Student: What surface does this nanobody cover on its target, a HIRAN domain-containing protein?

The target is: MAHRQLSLHNLVAFLLIMASAQACAETEQRLILQTSPVAGFQFYAGKALFPLMRTGDALALLREPDNPYDPKAVRVEWRGVQIGYAPRVDNVDLARLMDRGARIEGRILHLQMSRDPWKRVLMELYVPQPGER

The starting binder is: QVQLQESGGGLVQAGGSLRLSCAASGSLSSNNLMGWYRQAPGKQRELVAAITSDGRTVYANSVKGRFTISRDNAANTVYLQMNSLKPEDTAVYYCNVLNIYPGREPIDYWGQGTQVTVSS

Folding the sequences together gives this model.
Amino acid sequence: MAHRQLSLHNLVAFLLIMASAQACAETEQRLILQTSPVAGFQFYAGKALFPLMRTGDALALLREPDNPYDPKAVRVEWRGVQIGYAPRVDNVDLARLMDRGARIEGRILHLQMSRDPWKRVLMELYVPQPGER
Amino acid sequence: QVQLQESGGGLVQAGGSLRLSCAASGSLSSNNLMGWYRQAPGKQRELVAAITSDGRTVYANSVKGRFTISRDNAANTVYLQMNSLKPEDTAVYYCNVLNIYPGREPIDYWGQGTQVTVSS
Repeated sequence: MAHRQLSLHNLVAFLLIMASAQACAETEQRLILQTSPVAGFQFYAGKALFPLMRTGDALALLREPDNPYDPKAVRVEWRGVQIGYAPRVDNVDLARLMDRGARIEGRILHLQMSRDPWKRVLMELYVPQPGER
Repeated sequence: QVQLQESGGGLVQAGGSLRLSCAASGSLSSNNLMGWYRQAPGKQRELVAAITSDGRTVYANSVKGRFTISRDNAANTVYLQMNSLKPEDTAVYYCNVLNIYPGREPIDYWGQGTQVTVSS
């Protein structure tokens, strides 16, 4: 599964475009930041919960600035239960944006039963649009 | 290293209720998931409900609104209140504990199972 990541530069470009097209705020487009696996999935409740997960399910991202092993840590939860973290290689821009007050959400993009825990959950991370249902 | 003792199964009429209990003994991790699985004849075992050590709950869609999981952390006991039972709920119900240790894979333990039979 390929990892996809939008840089901060791409996020700024999307925000500038949306600001200049105020009527397009109702277009229902999400600002996609990245596509990432869930790191550490094998170390949390994911084994037990995987059969209940479905593509499109919401994922909550929670900043852990006090994490003693990674000050950029971003925890991933499904239905309030931790299933892992955003990968270290992908979390610097996420942490920076969240520390500046950005609301970043996720959804399950792809699920795969696999011996490789890095392949089990692929998430899409985005900035949600107001009024979206 | 964790032993599970289930109780509360039996025969009940459709629309009735049962309460399952499972007491855990041994070394539970501070971060753990207690839960109930079920297996009907000829079917795969499926997760019914789970509850974390801090009380967060997850349910299979087929039981939402009818079943309630709860736990007593002082007694290391998990409960499944099953209301509005249907014949399709007929299965052997298994208690499970998942001991979670960040940095290593979790270890799960299983009970022997208790039969629940729902007659029409």

Tutor: It covers a largely hydrophobic helical stretch, from target Q42 to L52, with positively charged K47, and an adjoining patch from W78 to V81. Binder CDR3 meets the start of that stretch, framework L47 its end, and CDR2 the patch. Numbering is sequential along each chain. All structures and binding outcomes here are predictions, unsupported by experiment.

Student: What happens with binder mutations L to Y at position 33, T to W at position 52, R to E at position 56 and I to L at position 100?

Tutor: Computed binding goes down sharply, with no reliable pose. Binder T52 lay against target V81, and I100 against target Y44 and A45. The added rings may crowd the interface.

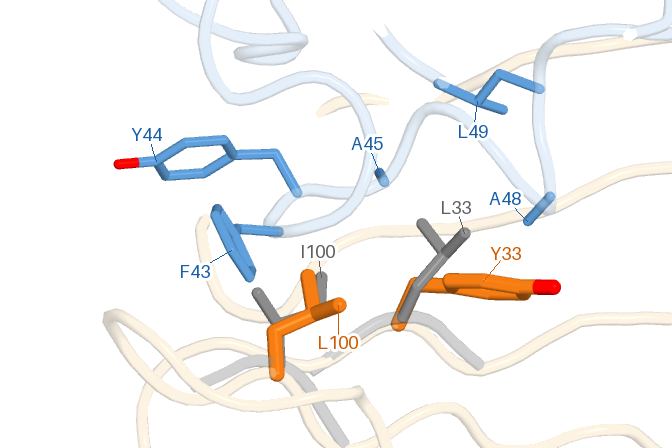
Mutations at 100 and 33 overlaid on the earlier pose near target Y44 and A45, with old side chains gray, new orange and target blue. Only one of the repeated predictions is pictured each time, with dashes for its possible hydrogen bonds; the text goes by what most predictions agree on, which may be fewer bonds.

Student: And R to I at position 56, G to V at position 103 and R to I at position 104?

Tutor: This mutant is far superior by the score and becomes the working design. Position 56 loses its hydrogen bond to target G80's backbone but now rests on both G80 and V81. Positions 103 and 104 still only graze target F43, and binder D108 loses its salt bridge to target K47. Hydrophobic packing may outweigh those losses, though no mutation is isolated.

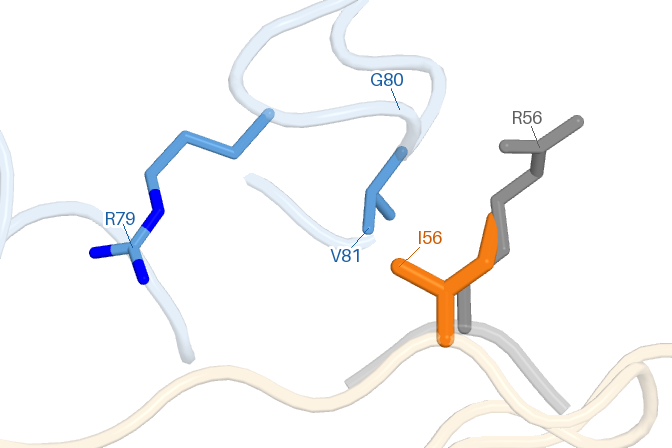
R to I at position 56, beside target G80 and V81.

Student: How about L to R at position 33, T to I at position 52, L to H at position 98 and E to D at position 105?

Tutor: By the model, it is much less likely to bind, and its placement is uncertain. Binder L33 touched target L49, probably a poor neighbor for charged arginine.

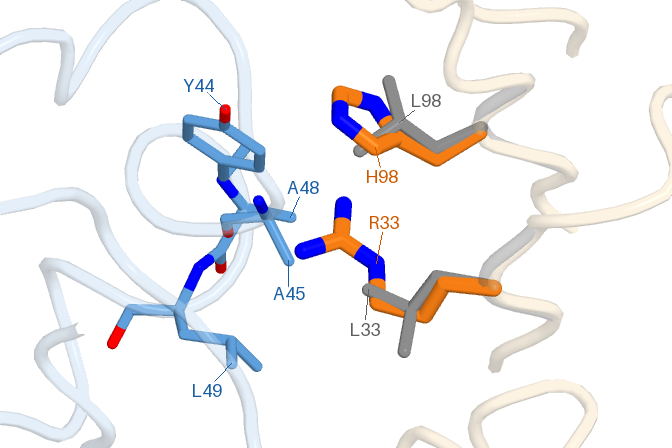
Mutations at 33 and 98, overlaid near target A48 and L49.

Student: What of L to V at position 33, T to I at position 52, T to D at position 57 and E to M at position 105?

Tutor: Computed binding drops steeply. Binder E105 lay along target Q42 and F43, but without a dependable new pose the cause is unclear.

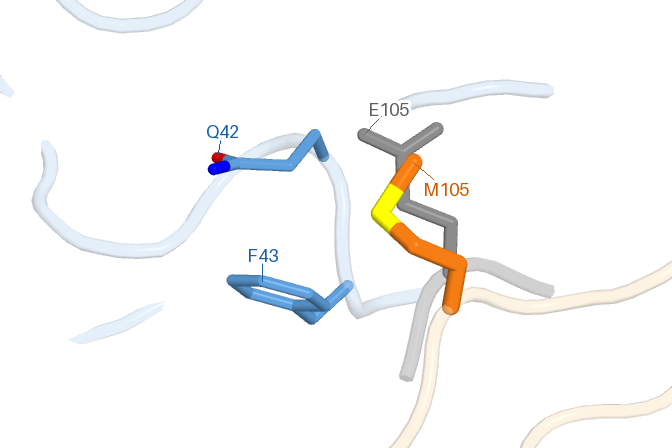
E to M at position 105, near target Q42 and F43.

Student: And I to R at position 56, V to I at position 58, I to N at position 100 and Y to R at position 101?

Tutor: It is far inferior by the score, with no settled placement. Polar asparagine may poorly replace binder I100 against target Y44 and A45.

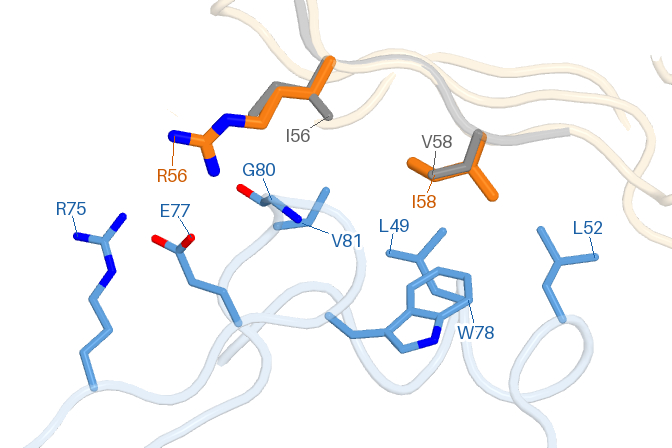
Mutations at 58 and 56, overlaid near target W78 and G80.

Student: What about Y to W at position 59, L to I at position 98 and I to L at position 104?

Tutor: Computed binding falls a long way, leaving no trustworthy pose. All three original residues merely brushed the target, so contacts don't explain it.

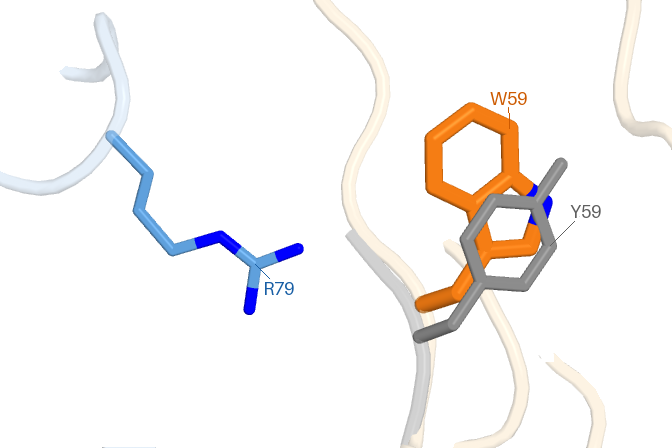
Y to W at position 59, near target R79.

Student: And D to S at position 54, V to Y at position 58, L to M at position 98 and I to R at position 104?

Tutor: Computed binding goes up greatly, making this the working design. Binder V58 touched target L52 and W78; tyrosine spans L49, W78 and V81 and hydrogen bonds to R79's backbone. Flexible M98 settles against target K47 and A48, where leucine made little contact.

Binder E105 gains a salt bridge to target K47, while T52 and I56 stop packing against target V81. Positions 54 and 104 remain peripheral, so 58 and 98 plausibly share the credit.

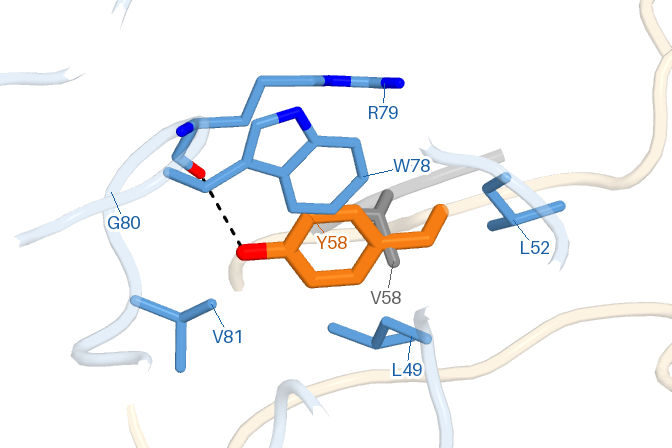
V to Y at position 58, among target L49, W78, R79 and V81.

Student: How about I to R at position 56, T to P at position 57, Y to I at position 58 and M to L at position 98?

Tutor: The mutant is inferior by the score. Binder I58 keeps hydrophobic contact but lacks tyrosine's hydrogen bond, L98 hardly reaches the target, and the E105 salt bridge disappears. Each loss may contribute.

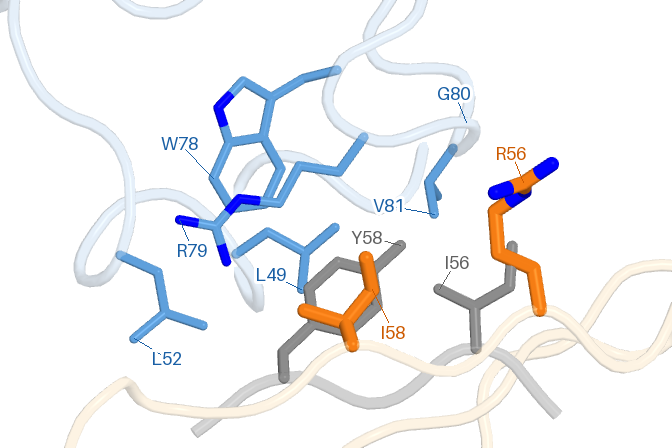
Mutations at 58 and 56, beside target W78 and G80.

Student: What of L to M at position 33, I to T at position 56, Y to R at position 58 and R to E at position 104?

Tutor: Binding is much less likely by the model, which finds no convincing pose. Arginine probably suits the greasy target L49, W78 and V81 less than tyrosine does.

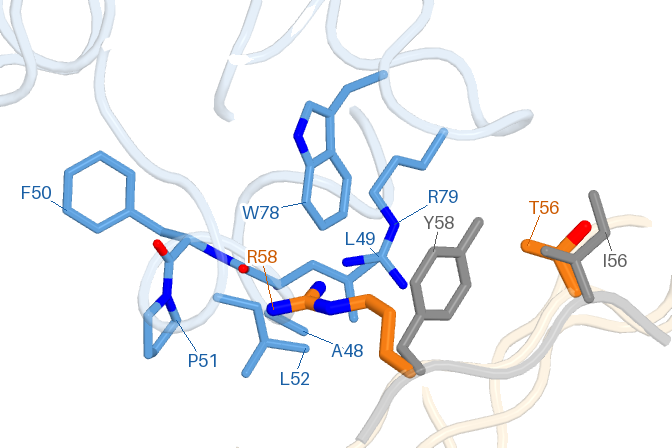
Mutations at 58 and 56, overlaid near target L49 and W78.

Student: And Y to V at position 58, M to L at position 98, I to N at position 100 and R to E at position 104?

Tutor: Computed binding plunges, and the pose is unresolved. Three packing side chains change together, plausibly weakening the hold on both target patches.

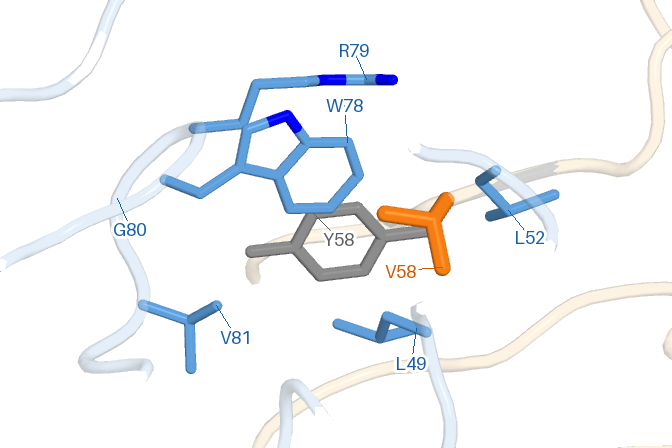
Y to V at position 58, overlaid near target W78.

Student: What about S to D at position 54, I to R at position 56, M to L at position 98 and V to G at position 103?

Tutor: Computed binding goes down. Position 98 loses its packing against target K47 and A48, and 103 loses the working design's contact with target Y69. Binder R56 regains its hydrogen bond, and D108 replaces E105 in the salt bridge. Since Y58 remains, packing elsewhere seems to matter too.

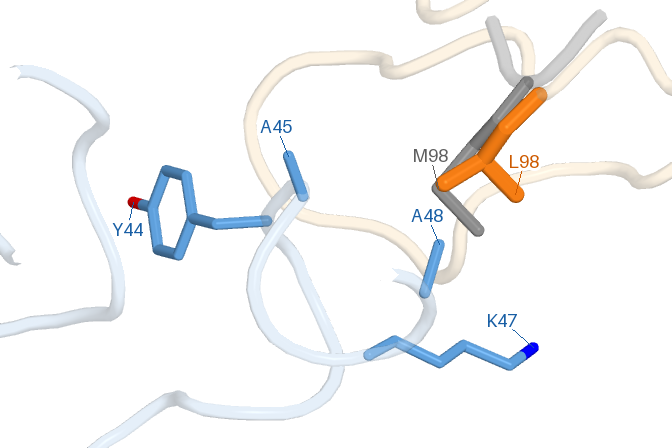
M to L at position 98, near target K47 and A48.

Student: And Y to Q at position 58, Y to R at position 59, Y to W at position 101 and V to A at position 103?

Tutor: By the score, it is far inferior. Binder Q58 still touches target L49 and W78 but loses V81 and the hydrogen bond to R79. Binder A103, perhaps too short, no longer rests on target Y69.

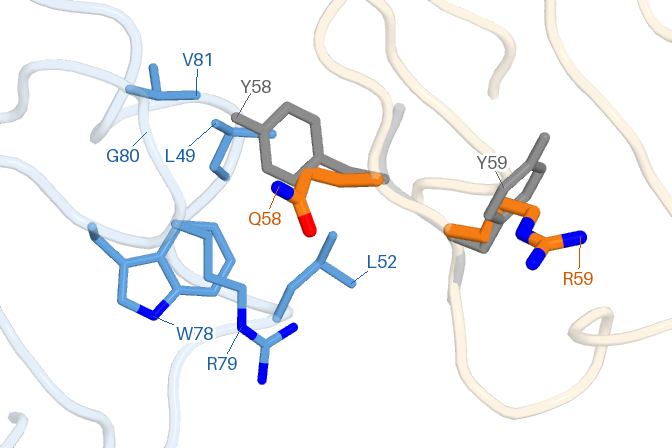
Mutations at 58 and 59, near target L52 and W78.

Student: How about T to S at position 52, Y to W at position 58 and P to A at position 106?

Tutor: Computed binding goes down markedly. Contacts don't readily explain it: binder W58 keeps the hydrogen bond and packs broadly, while position 106 trades packing against target F43 for backbone hydrogen bonds to Q42 and K47. Losing proline's rigidity might be costly.

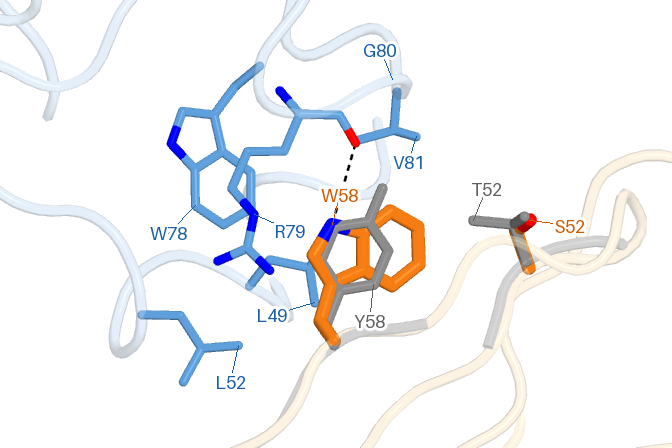
Mutations at 58 and 52, near target W78 and V81.

Student: What of L to F at position 33, Y to F at position 59 and V to G at position 103?

Tutor: The model rates it far less likely to bind and cannot place it reliably. Phenylalanine may crowd target L49, and glycine has no side chain to offer target Y69.

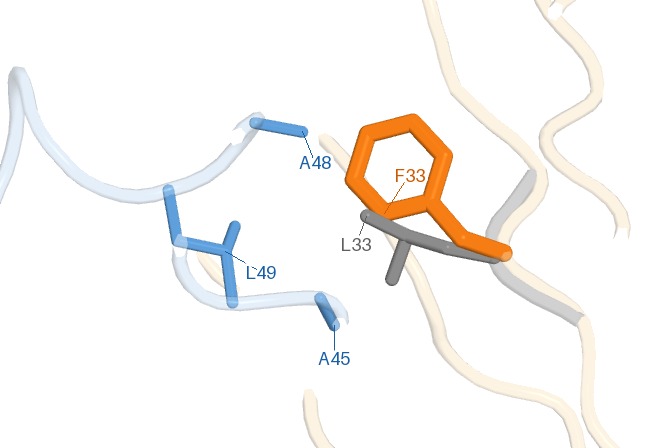
L to F at position 33, overlaid near target L49.

Student: And Y to V at position 58, M to L at position 98 and V to G at position 103?

Tutor: Computed binding declines. Binder V58 returns to target L52 and W78 without a hydrogen bond, and contacts with target K47 and Y69 fade. Binder T52 and I56 regain target V81, apparently too little to compensate.

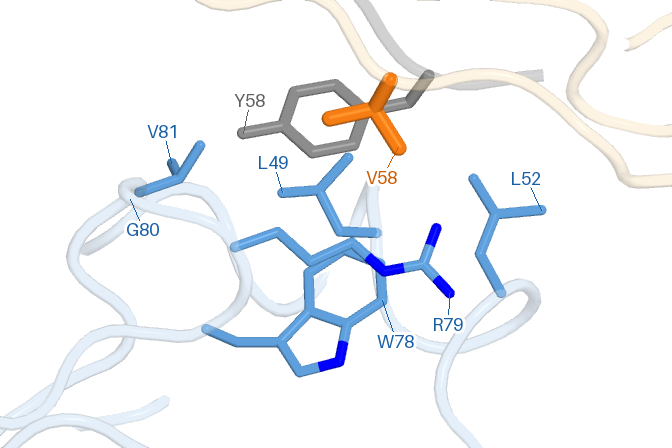
Y to V at position 58, beside target L52 and W78.

Student: What about I to S at position 56, Y to I at position 58, M to L at position 98 and V to G at position 103?

Tutor: It is less likely to bind, by the model. Binder S56 hydrogen bonds to target G80's backbone, and L98 shifts onto target A45. That seemingly cannot replace the hydrogen bond to target R79, the K47 salt bridge and the Y69 contact.

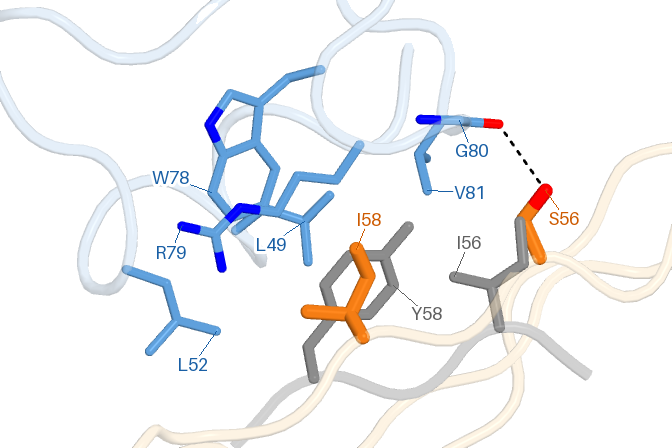
Mutations at 58 and 56, near target R79 and G80.

Student: And L to I at position 33, Y to F at position 58, Y to W at position 59 and Y to K at position 101?

Tutor: This one is inferior by the score. Binder F58 keeps the aromatic packing but has no hydroxyl for target R79's backbone. That suggests the hydroxyl helps, although position 33 also moves from target L49 to A45.

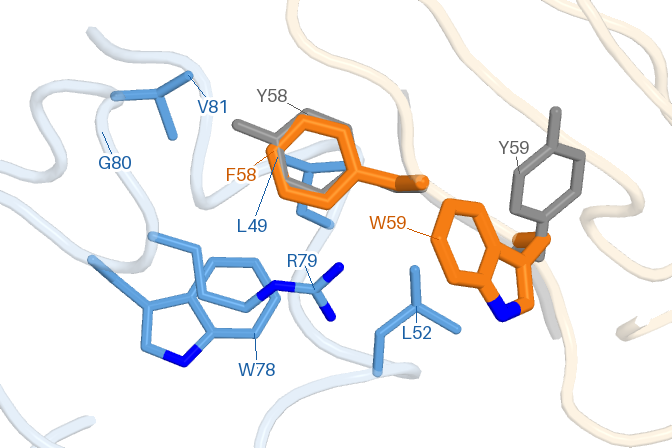
Mutations at 58 and 59, beside target W78 and R79.

Student: How about M to D at position 98, V to W at position 103, R to L at position 104 and E to I at position 105?

Tutor: Computed binding goes down steeply. Binder D98 only skims target A48, where methionine lay against K47 and A48. Uncharged binder I105 keeps target F43 but loses Q42 and the salt bridge to K47. Binder W103 reaches target Y85 as well as Y69, apparently too little to offset those losses.

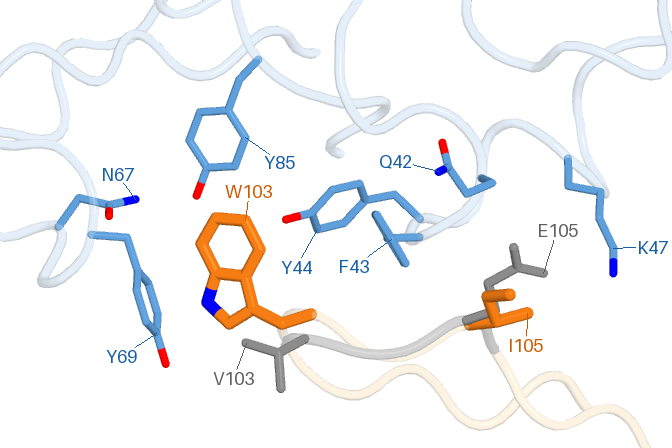
V to W at position 103 and E to I at position 105, near target F43, K47, Y69 and Y85.

Student: Which design is best overall?

Tutor: The working design carrying S54, I56, Y58, M98 and V103, whose computed binding is far above the start's.

Its sequence is: QVQLQESGGGLVQAGGSLRLSCAASGSLSSNNLMGWYRQAPGKQRELVAAITSSGITYYANSVKGRFTISRDNAANTVYLQMNSLKPEDTAVYYCNVMNIYPVREPIDYWGQGTQVTVSS

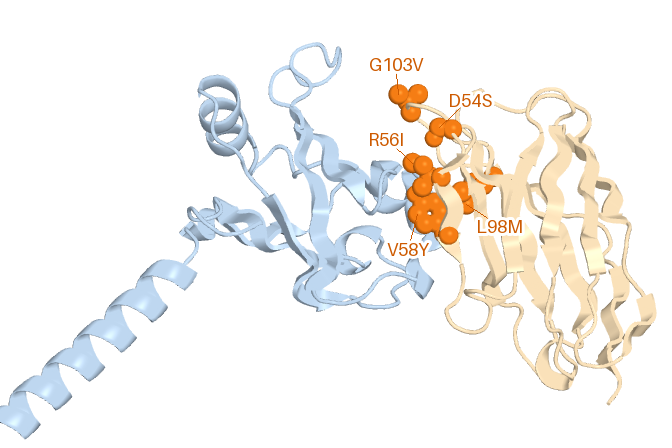
The final complex, with target pale blue, binder pale orange and side chains differing from the start as orange spheres.

Student: What does this target want from a binder?

Tutor: The predictions favor tyrosine at 58, its ring against target L49, W78 and V81 and its hydroxyl available to R79's backbone. They favor hydrophobic support: binder L33 and L47 on target L49, I56 on G80, M98 on K47 and A48, I100 on Y44 and A45, V103 on Y69, and P106 on F43. Acidic binder E105 pairs with target K47.

They disfavor mutants with rings or charge at binder position 33, asparagine at 100, tiny residues at 103, or a replacement for Y58. Because mutations come in groups, each preference is an inference.